Target, an O-acetyltransferase from Halobacteria (possibly one domain of it): MTEDPRDRFDEWEQPEIRDGELTEYNWVVHKPEGLELAKYVDIGAFTVINAHAGILIESGVQIGPHCDIHSNSTIDGEEGPIVIRDGARIGSHTTILPNVEIGENALVGSHSLVCEDVPPGEFVTGVPATLKE

Starting antibody Fv: VH: EVKLVESGPELKKPGETVKISCKASGFTYKNYIMNWVKQAPGKGLKWMGWILVGSGKPTYADDFKGRFAFSLETSASTAYLQINNLKNEDTATYFCARKTKRSNTGDYWGQGTTLTVSS VL: DIVMTQAPATLSVTPGDRVSLSCRASQSIAFAVYWYQQKSHESPRLLLKYASYSVSGIPSRFSGSGSGSDFTLTINSVEPEDVGMYYCQNTYRPPYTFGGGTKLEIK

The site spans strands and loops. VL faces a largely nonpolar target patch around L56, P81 and V83, with R85 and E101 nearby, while VH faces target L97 to V100, C115, E116 and P120. Numbering runs sequentially along each chain, without an antibody scheme.

All structures and binding outcomes here are predictions from a modeled interface, with nothing measured. Each candidate is built from and compared with the reference, meaning the best design so far.

## Candidate 1: VL F31Y and Y96R

VL F31 rests against target G54, I55, L56, P81 and V83, while VL Y96 only grazes target R85. The pair is expected to weaken the complex greatly, so the reference stays.

No reliable pose emerges. A hydroxyl may suit the nonpolar patch poorly, and an arginine could repel target R85, but the two effects cannot be separated.

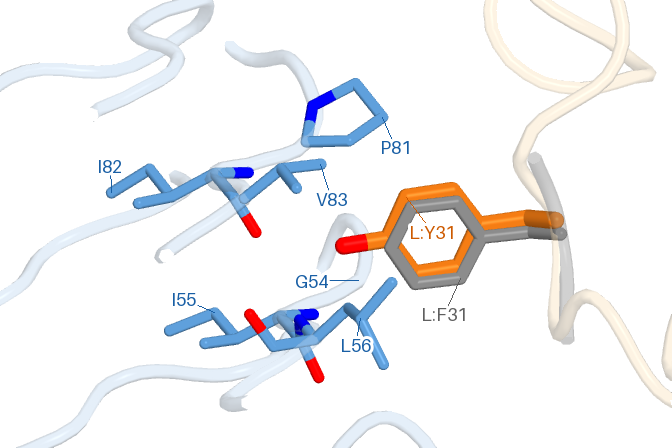
VL F31Y is laid onto the reference pose by target L56, P81 and V83, with the old side chain gray, the new one orange and the target blue. The close-ups each come from a single predicted structure, whose polar contacts are dashed; some don't hold up in repeat predictions, and the text doesn't count them.

## Candidate 2: VH L52V and VL Y92F

VH L52 touches target P120. VL Y92 contacts target L56 and hydrogen bonds through its backbone to target R85. For this variant, the interface is predicted to bind better, and it becomes the reference.

VH V52 now meets target P119, P120 and E122, while VL F92 keeps both of the tyrosine's interactions. The shorter valine may let its loop settle closer, and the hydroxyl at VL 92 appears dispensable.

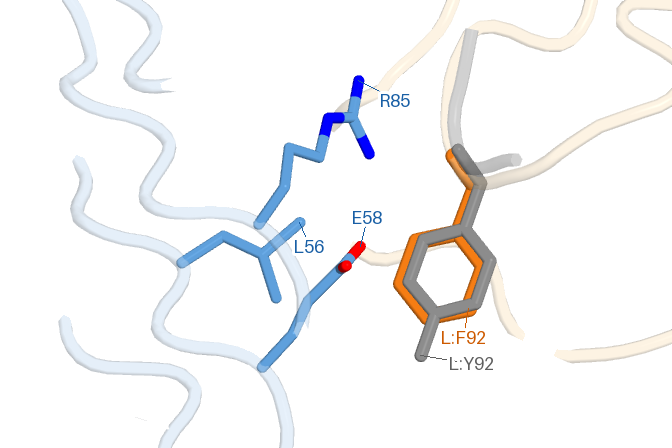
VL Y92F is shown with target L56, E58 and R85.

## Candidate 3: VH K99R with VL F31A, Y50D and Y53F

VH K99 forms a salt bridge with target E101, close to target R85. VL F31 covers the nonpolar patch, and VL Y50 touches target P81 and V83. VL Y53 lies along target A53 and E79 to P81, hydrogen bonding to the A53 backbone. These changes make predicted binding much weaker, and none is kept.

The model cannot place this binder with confidence. Removing two aromatic rings from the patch is a plausible cause, as is putting an aspartate near target E101.

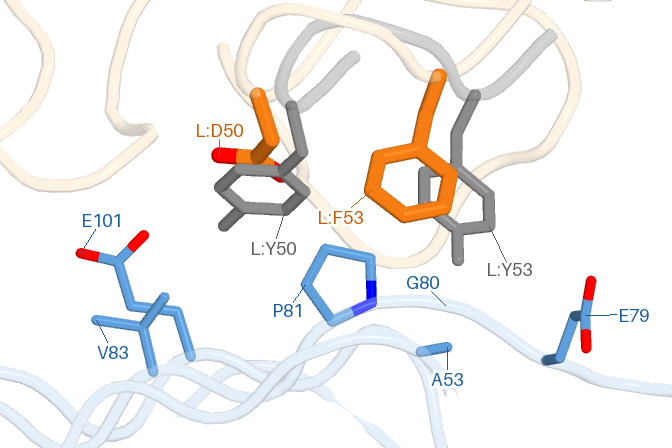
VL Y53F and Y50D appear with target A53, E79, G80, P81, V83 and E101.

## Candidate 4: VL Y53H and F92W

VL Y53 spans target A53 and E79 to P81, and VL F92 sits against target L56. This variant is thought to leave the binder less able to bind, so the reference stands.

VL H53 retains target A53 and P81 but loses E79, G80 and the hydrogen bond. VL W92 makes the same contacts as phenylalanine. VL R93 gains a salt bridge with target D86, while VH V52 leaves target P120. The smaller ring at VL 53 may cover too little of the loop.

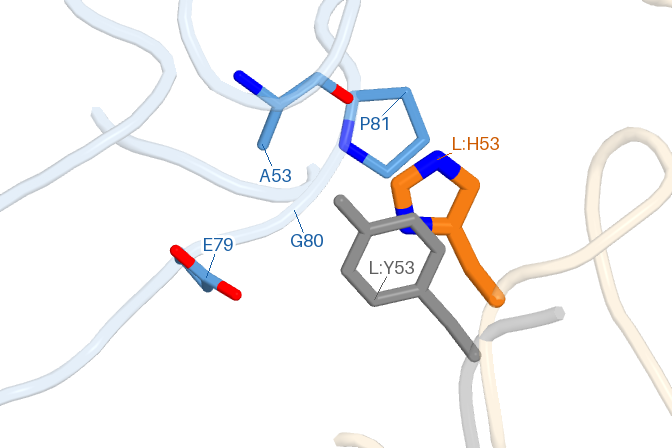
VL Y53H is drawn beside target A53, E79, G80 and P81.

## Candidate 5: VH R102K and VL Y53W

VH R102, well engaged in the starting model, has no stable target contact in the current reference. VL Y53 still lies on the target's A53 and E79 to P81. The two changes are expected to strengthen the complex, and both carry forward.

VH K102 forms a salt bridge with target E78 and touches target N99, which VH S103 and N104 also engage. VH N31 regains target L131. VL W53 covers the same residues as tyrosine without the hydrogen bond. A broad ring may suit this glycine and proline surface, though the newly anchored CDR-H3 could equally explain the gain.

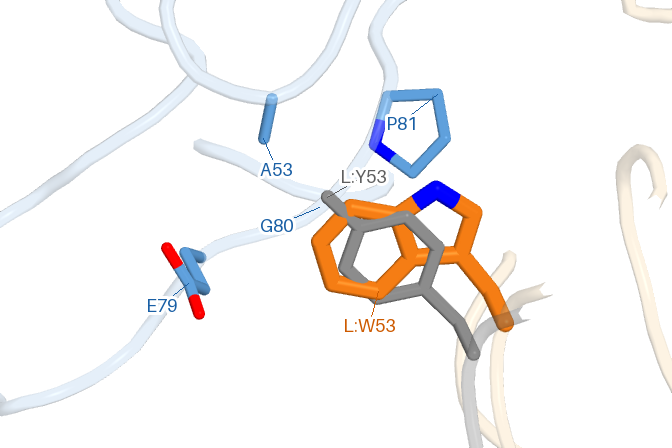
VL Y53W is shown against target A53, E79, G80 and P81.

## Candidate 6: VH V52L and VL Y50S

VH V52 here touches target E122. VL Y50 contacts target P81 and V83 and hydrogen bonds to target E101. The modeled interface binds far worse with this pair, which is dropped.

There is no dependable pose to inspect. Since the starting design accommodates leucine at VH 52, suspicion falls on VL S50, probably too short to replace either the ring or its hydrogen bond.

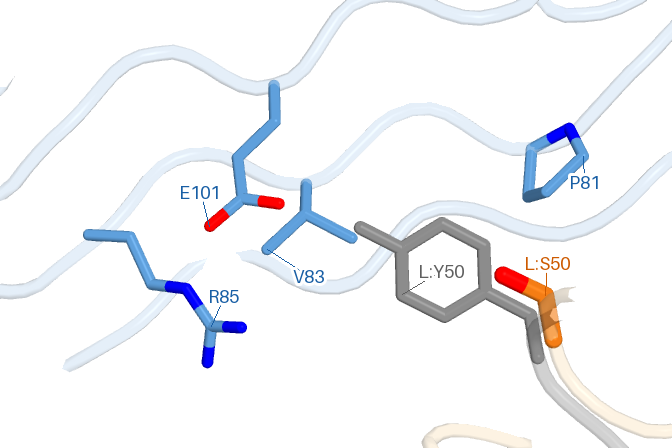
VL Y50S appears with target P81, V83, R85 and E101.

## Candidate 7: VH K101R and S103A

VH K101 touches target E116 and shares a backbone hydrogen bond with target D117. VH S103 contacts target N99, hydrogen bonding through both backbone and side chain. The changes make computed binding weaker, and the reference holds.

VH R101 gains a salt bridge with target E116 but loses the D117 bond. VH A103 touches target N99 without hydrogen bonding, and VH K102 loses both target E78 and N99. One new charge pair apparently cannot offset this loosening along the loop.

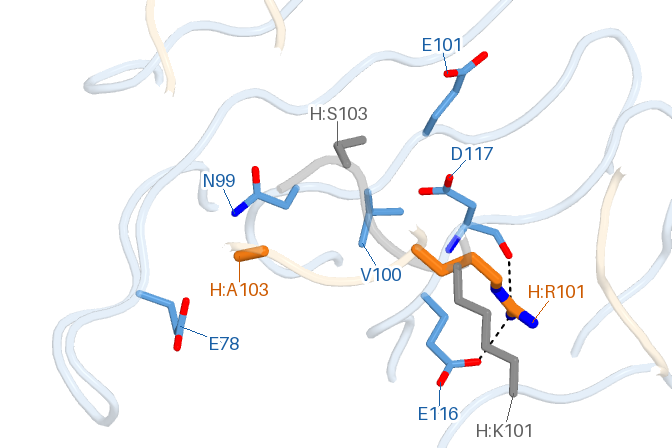
VH K101R and S103A are drawn with target E78, N99, E116 and D117.

## Candidate 8: VH N31F and K102W

VH N31 touches target L131, while VH K102 pairs with target E78 and contacts target N99. This variant is predicted to be far less able to bind and is set aside.

Its placement is too uncertain to read contacts from. Tryptophan cannot form the salt bridge, and either bulky ring might crowd the interface.

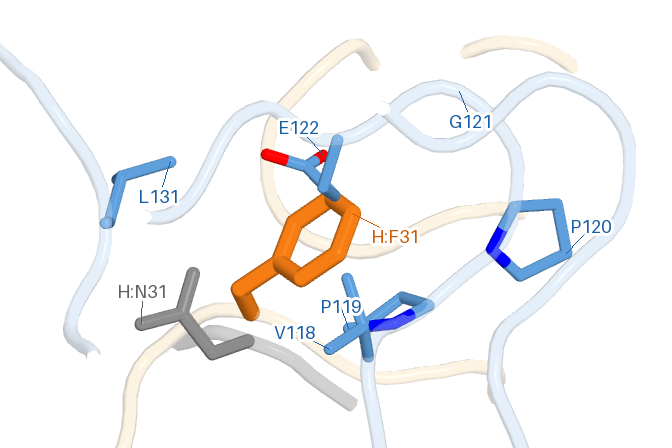
VH N31F is overlaid on the reference pose near target P120, E122 and L131.

## Candidate 9: VH K101Y and VL F92Y

VH K101 engages target E116 and D117, and VL F92 contacts target L56 and, by its backbone, R85. These changes are expected to weaken the complex, so neither is adopted.

VH Y101 keeps the backbone bond to target D117 but trades E116 for P119 and P120. VL Y92 adds a hydrogen bond to target E36, and VH N31 reaches target E122. However, VH K102 loses target E78 and N99, and VH S103 loses its backbone bond to N99. The disturbed CDR-H3 probably outweighs the additions.

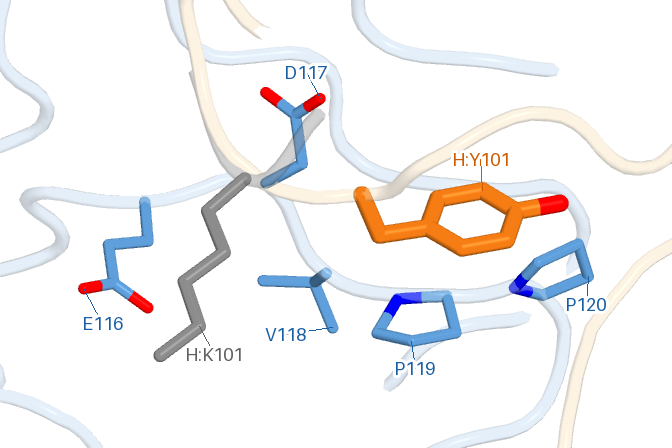
VH K101Y is shown beside target E116, D117, P119 and P120.

## Candidate 10: VH N31A and S103N

VH N31 rests on target L131, and VH S103 hydrogen bonds to target N99. For this variant, predicted binding is about the same, and the reference is retained.

VH A31 touches target E122 and L131. VH N103 stays against target N99 without the hydrogen bonds. VH K102 loses N99 contact but keeps its salt bridge, and VH K99 comes close to the like-charged target R85. Either both positions tolerate these residues or gains and losses cancel.

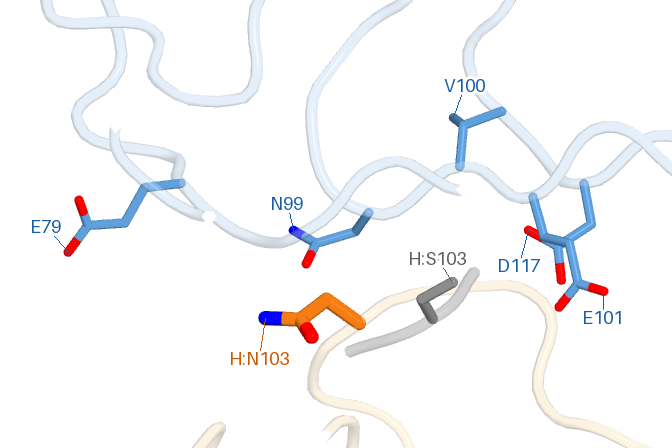
VH S103N appears with target E79, N99, V100, E101 and D117.

## Candidate 11: VH G54A, K101R and K102R with VL A32L

VH G54 and VL A32 have no consistent target contacts. VH K101 engages target E116 and D117, and VH K102 engages target E78 and N99. Together the changes make predicted binding stronger, giving a new reference.

VH A54 reaches target E122, and VL L32 meets target L56 and V83. VH R101 lies against target E116 and D117, hydrogen bonding to the D117 backbone. VH R102 keeps the E78 salt bridge, contacts target L97, N99, V100, C115 and E116, and bonds to the target P98 backbone.

VH S103 shifts from target N99 to E116. VH K30 and I33 gain contacts as VH N31 and W50 lose theirs. Broader coverage is the likely benefit, but neither arginine can take sole credit: VH R101 also appears in candidate 7, and VH R102 is disengaged before candidate 5.

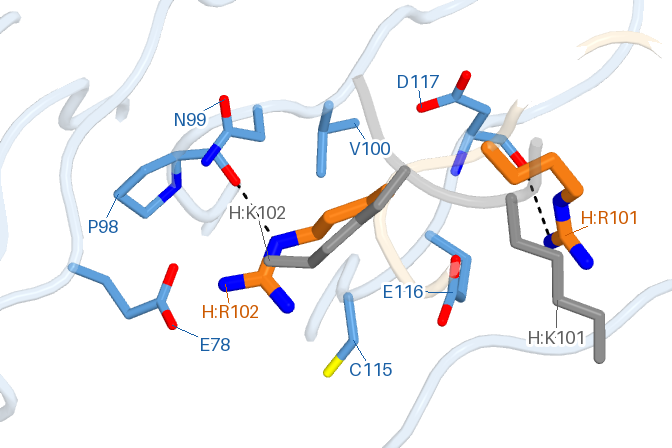
VH K102R and K101R are shown with target E78, P98, N99, C115, E116 and D117.

## Candidate 12: VH R101I and VL F31L

VH R101 engages target E116 and D117, and VL F31 covers target G54 to L56, P81 and V83. This variant is thought to be much less able to bind, leaving the reference in place.

VH I101 keeps only target E116, and VL L31 makes no lasting contact. VH K30, V52 and A54 also lose contacts, though VH R102 adds a bond to the target C115 backbone. Hydrophobicity alone seems insufficient at VL 31, and VH 101 loses its charge beside two acidic residues.

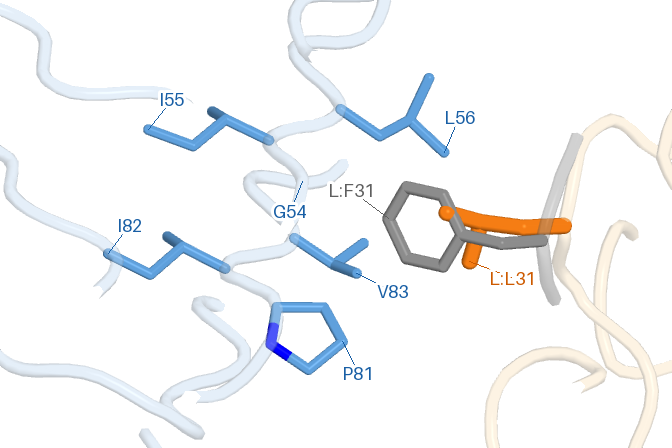
VL F31L is drawn against target G54, I55, L56, P81 and V83.

## Candidate 13: VL L32H and T91W

VL L32 contacts target L56 and V83, and the backbone of VL T91 hydrogen bonds to target R85. The pair is expected to weaken the complex severely and is discarded.

No convincing pose is found. Histidine may be too polar for the patch, or tryptophan too large to let the backbone approach target R85.

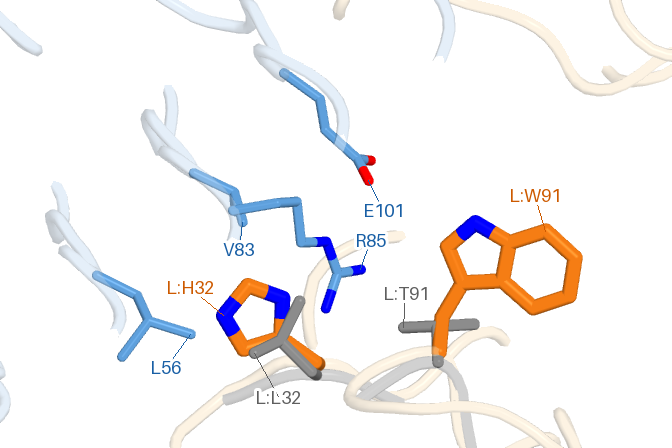
VL L32H and T91W are laid onto the reference pose near target L56, V83, R85 and E101.

## Candidate 14: VH S103L and VL W53Y

VH S103 hydrogen bonds to target E116 through backbone and side chain. VL W53 covers target A53 and E79 to P81. This variant's interface is predicted to bind worse, so the reference stays.

VH L103 touches target N99 and gives up the E116 bonds, while VL Y53 loses target A53. VH R101 gains a salt bridge with target E116, but VH R102 loses target V100 and VL Y50 loses its bond to target E101. Fewer hydrogen bonds and a smaller ring may both contribute.

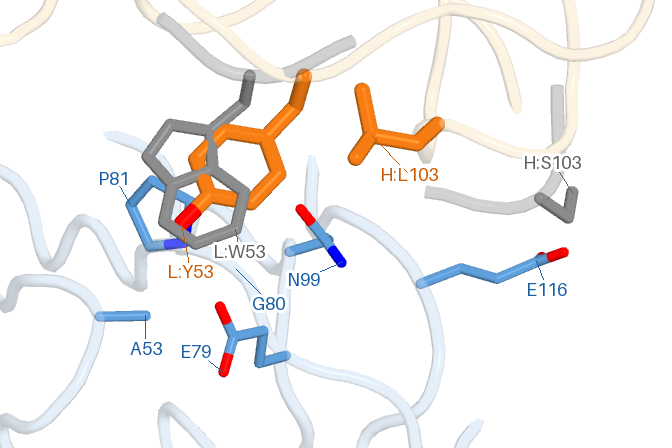
VL W53Y and VH S103L appear with target A53, E79, G80, P81, N99 and E116.

## What this target favors

The best design is candidate 11, predicted to bind far better than the start: VH: EVKLVESGPELKKPGETVKISCKASGFTYKNYIMNWVKQAPGKGLKWMGWIVVASGKPTYADDFKGRFAFSLETSASTAYLQINNLKNEDTATYFCARKTRRSNTGDYWGQGTTLTVSS VL: DIVMTQAPATLSVTPGDRVSLSCRASQSIAFLVYWYQQKSHESPRLLLKYASWSVSGIPSRFSGSGSGSDFTLTINSVEPEDVGMYYCQNTFRPPYTFGGGTKLEIK

It carries VH L52V, G54A and K101R with VL A32L, Y53W and Y92F, and VH 102 is back to its original arginine.

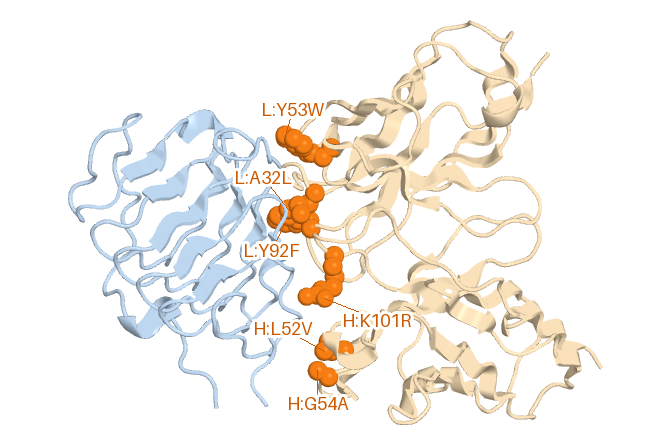
The whole final complex is shown with the target pale blue, the binder pale orange and side chains that differ from the start as orange spheres.

Every candidate combines changes, so preferences at single positions are inferences. On VL, the predictions favor F31, L32, Y50 and F92 over the target's L56, P81 and V83 patch, with Y50 also reaching target E101. A broad ring, W53, suits target A53 and E79 to P81, and the backbones of VL 91 and 92 hold target R85.

On VH, they favor positive side chains facing acidic ones: K99 at target E101, R101 beside target E116 and D117, and R102 at target E78. A small polar residue suits VH 103, and compact V52 and A54 suit the surface around target P120 and E122.

They disfavor replacing VL F31 or Y50, shrinking the ring at VL 53, adding bulk at VL 91, and putting uncharged residues at VH 101 or 102. A new salt bridge or hydrogen bond is not expected to help when neighboring contacts are lost with it.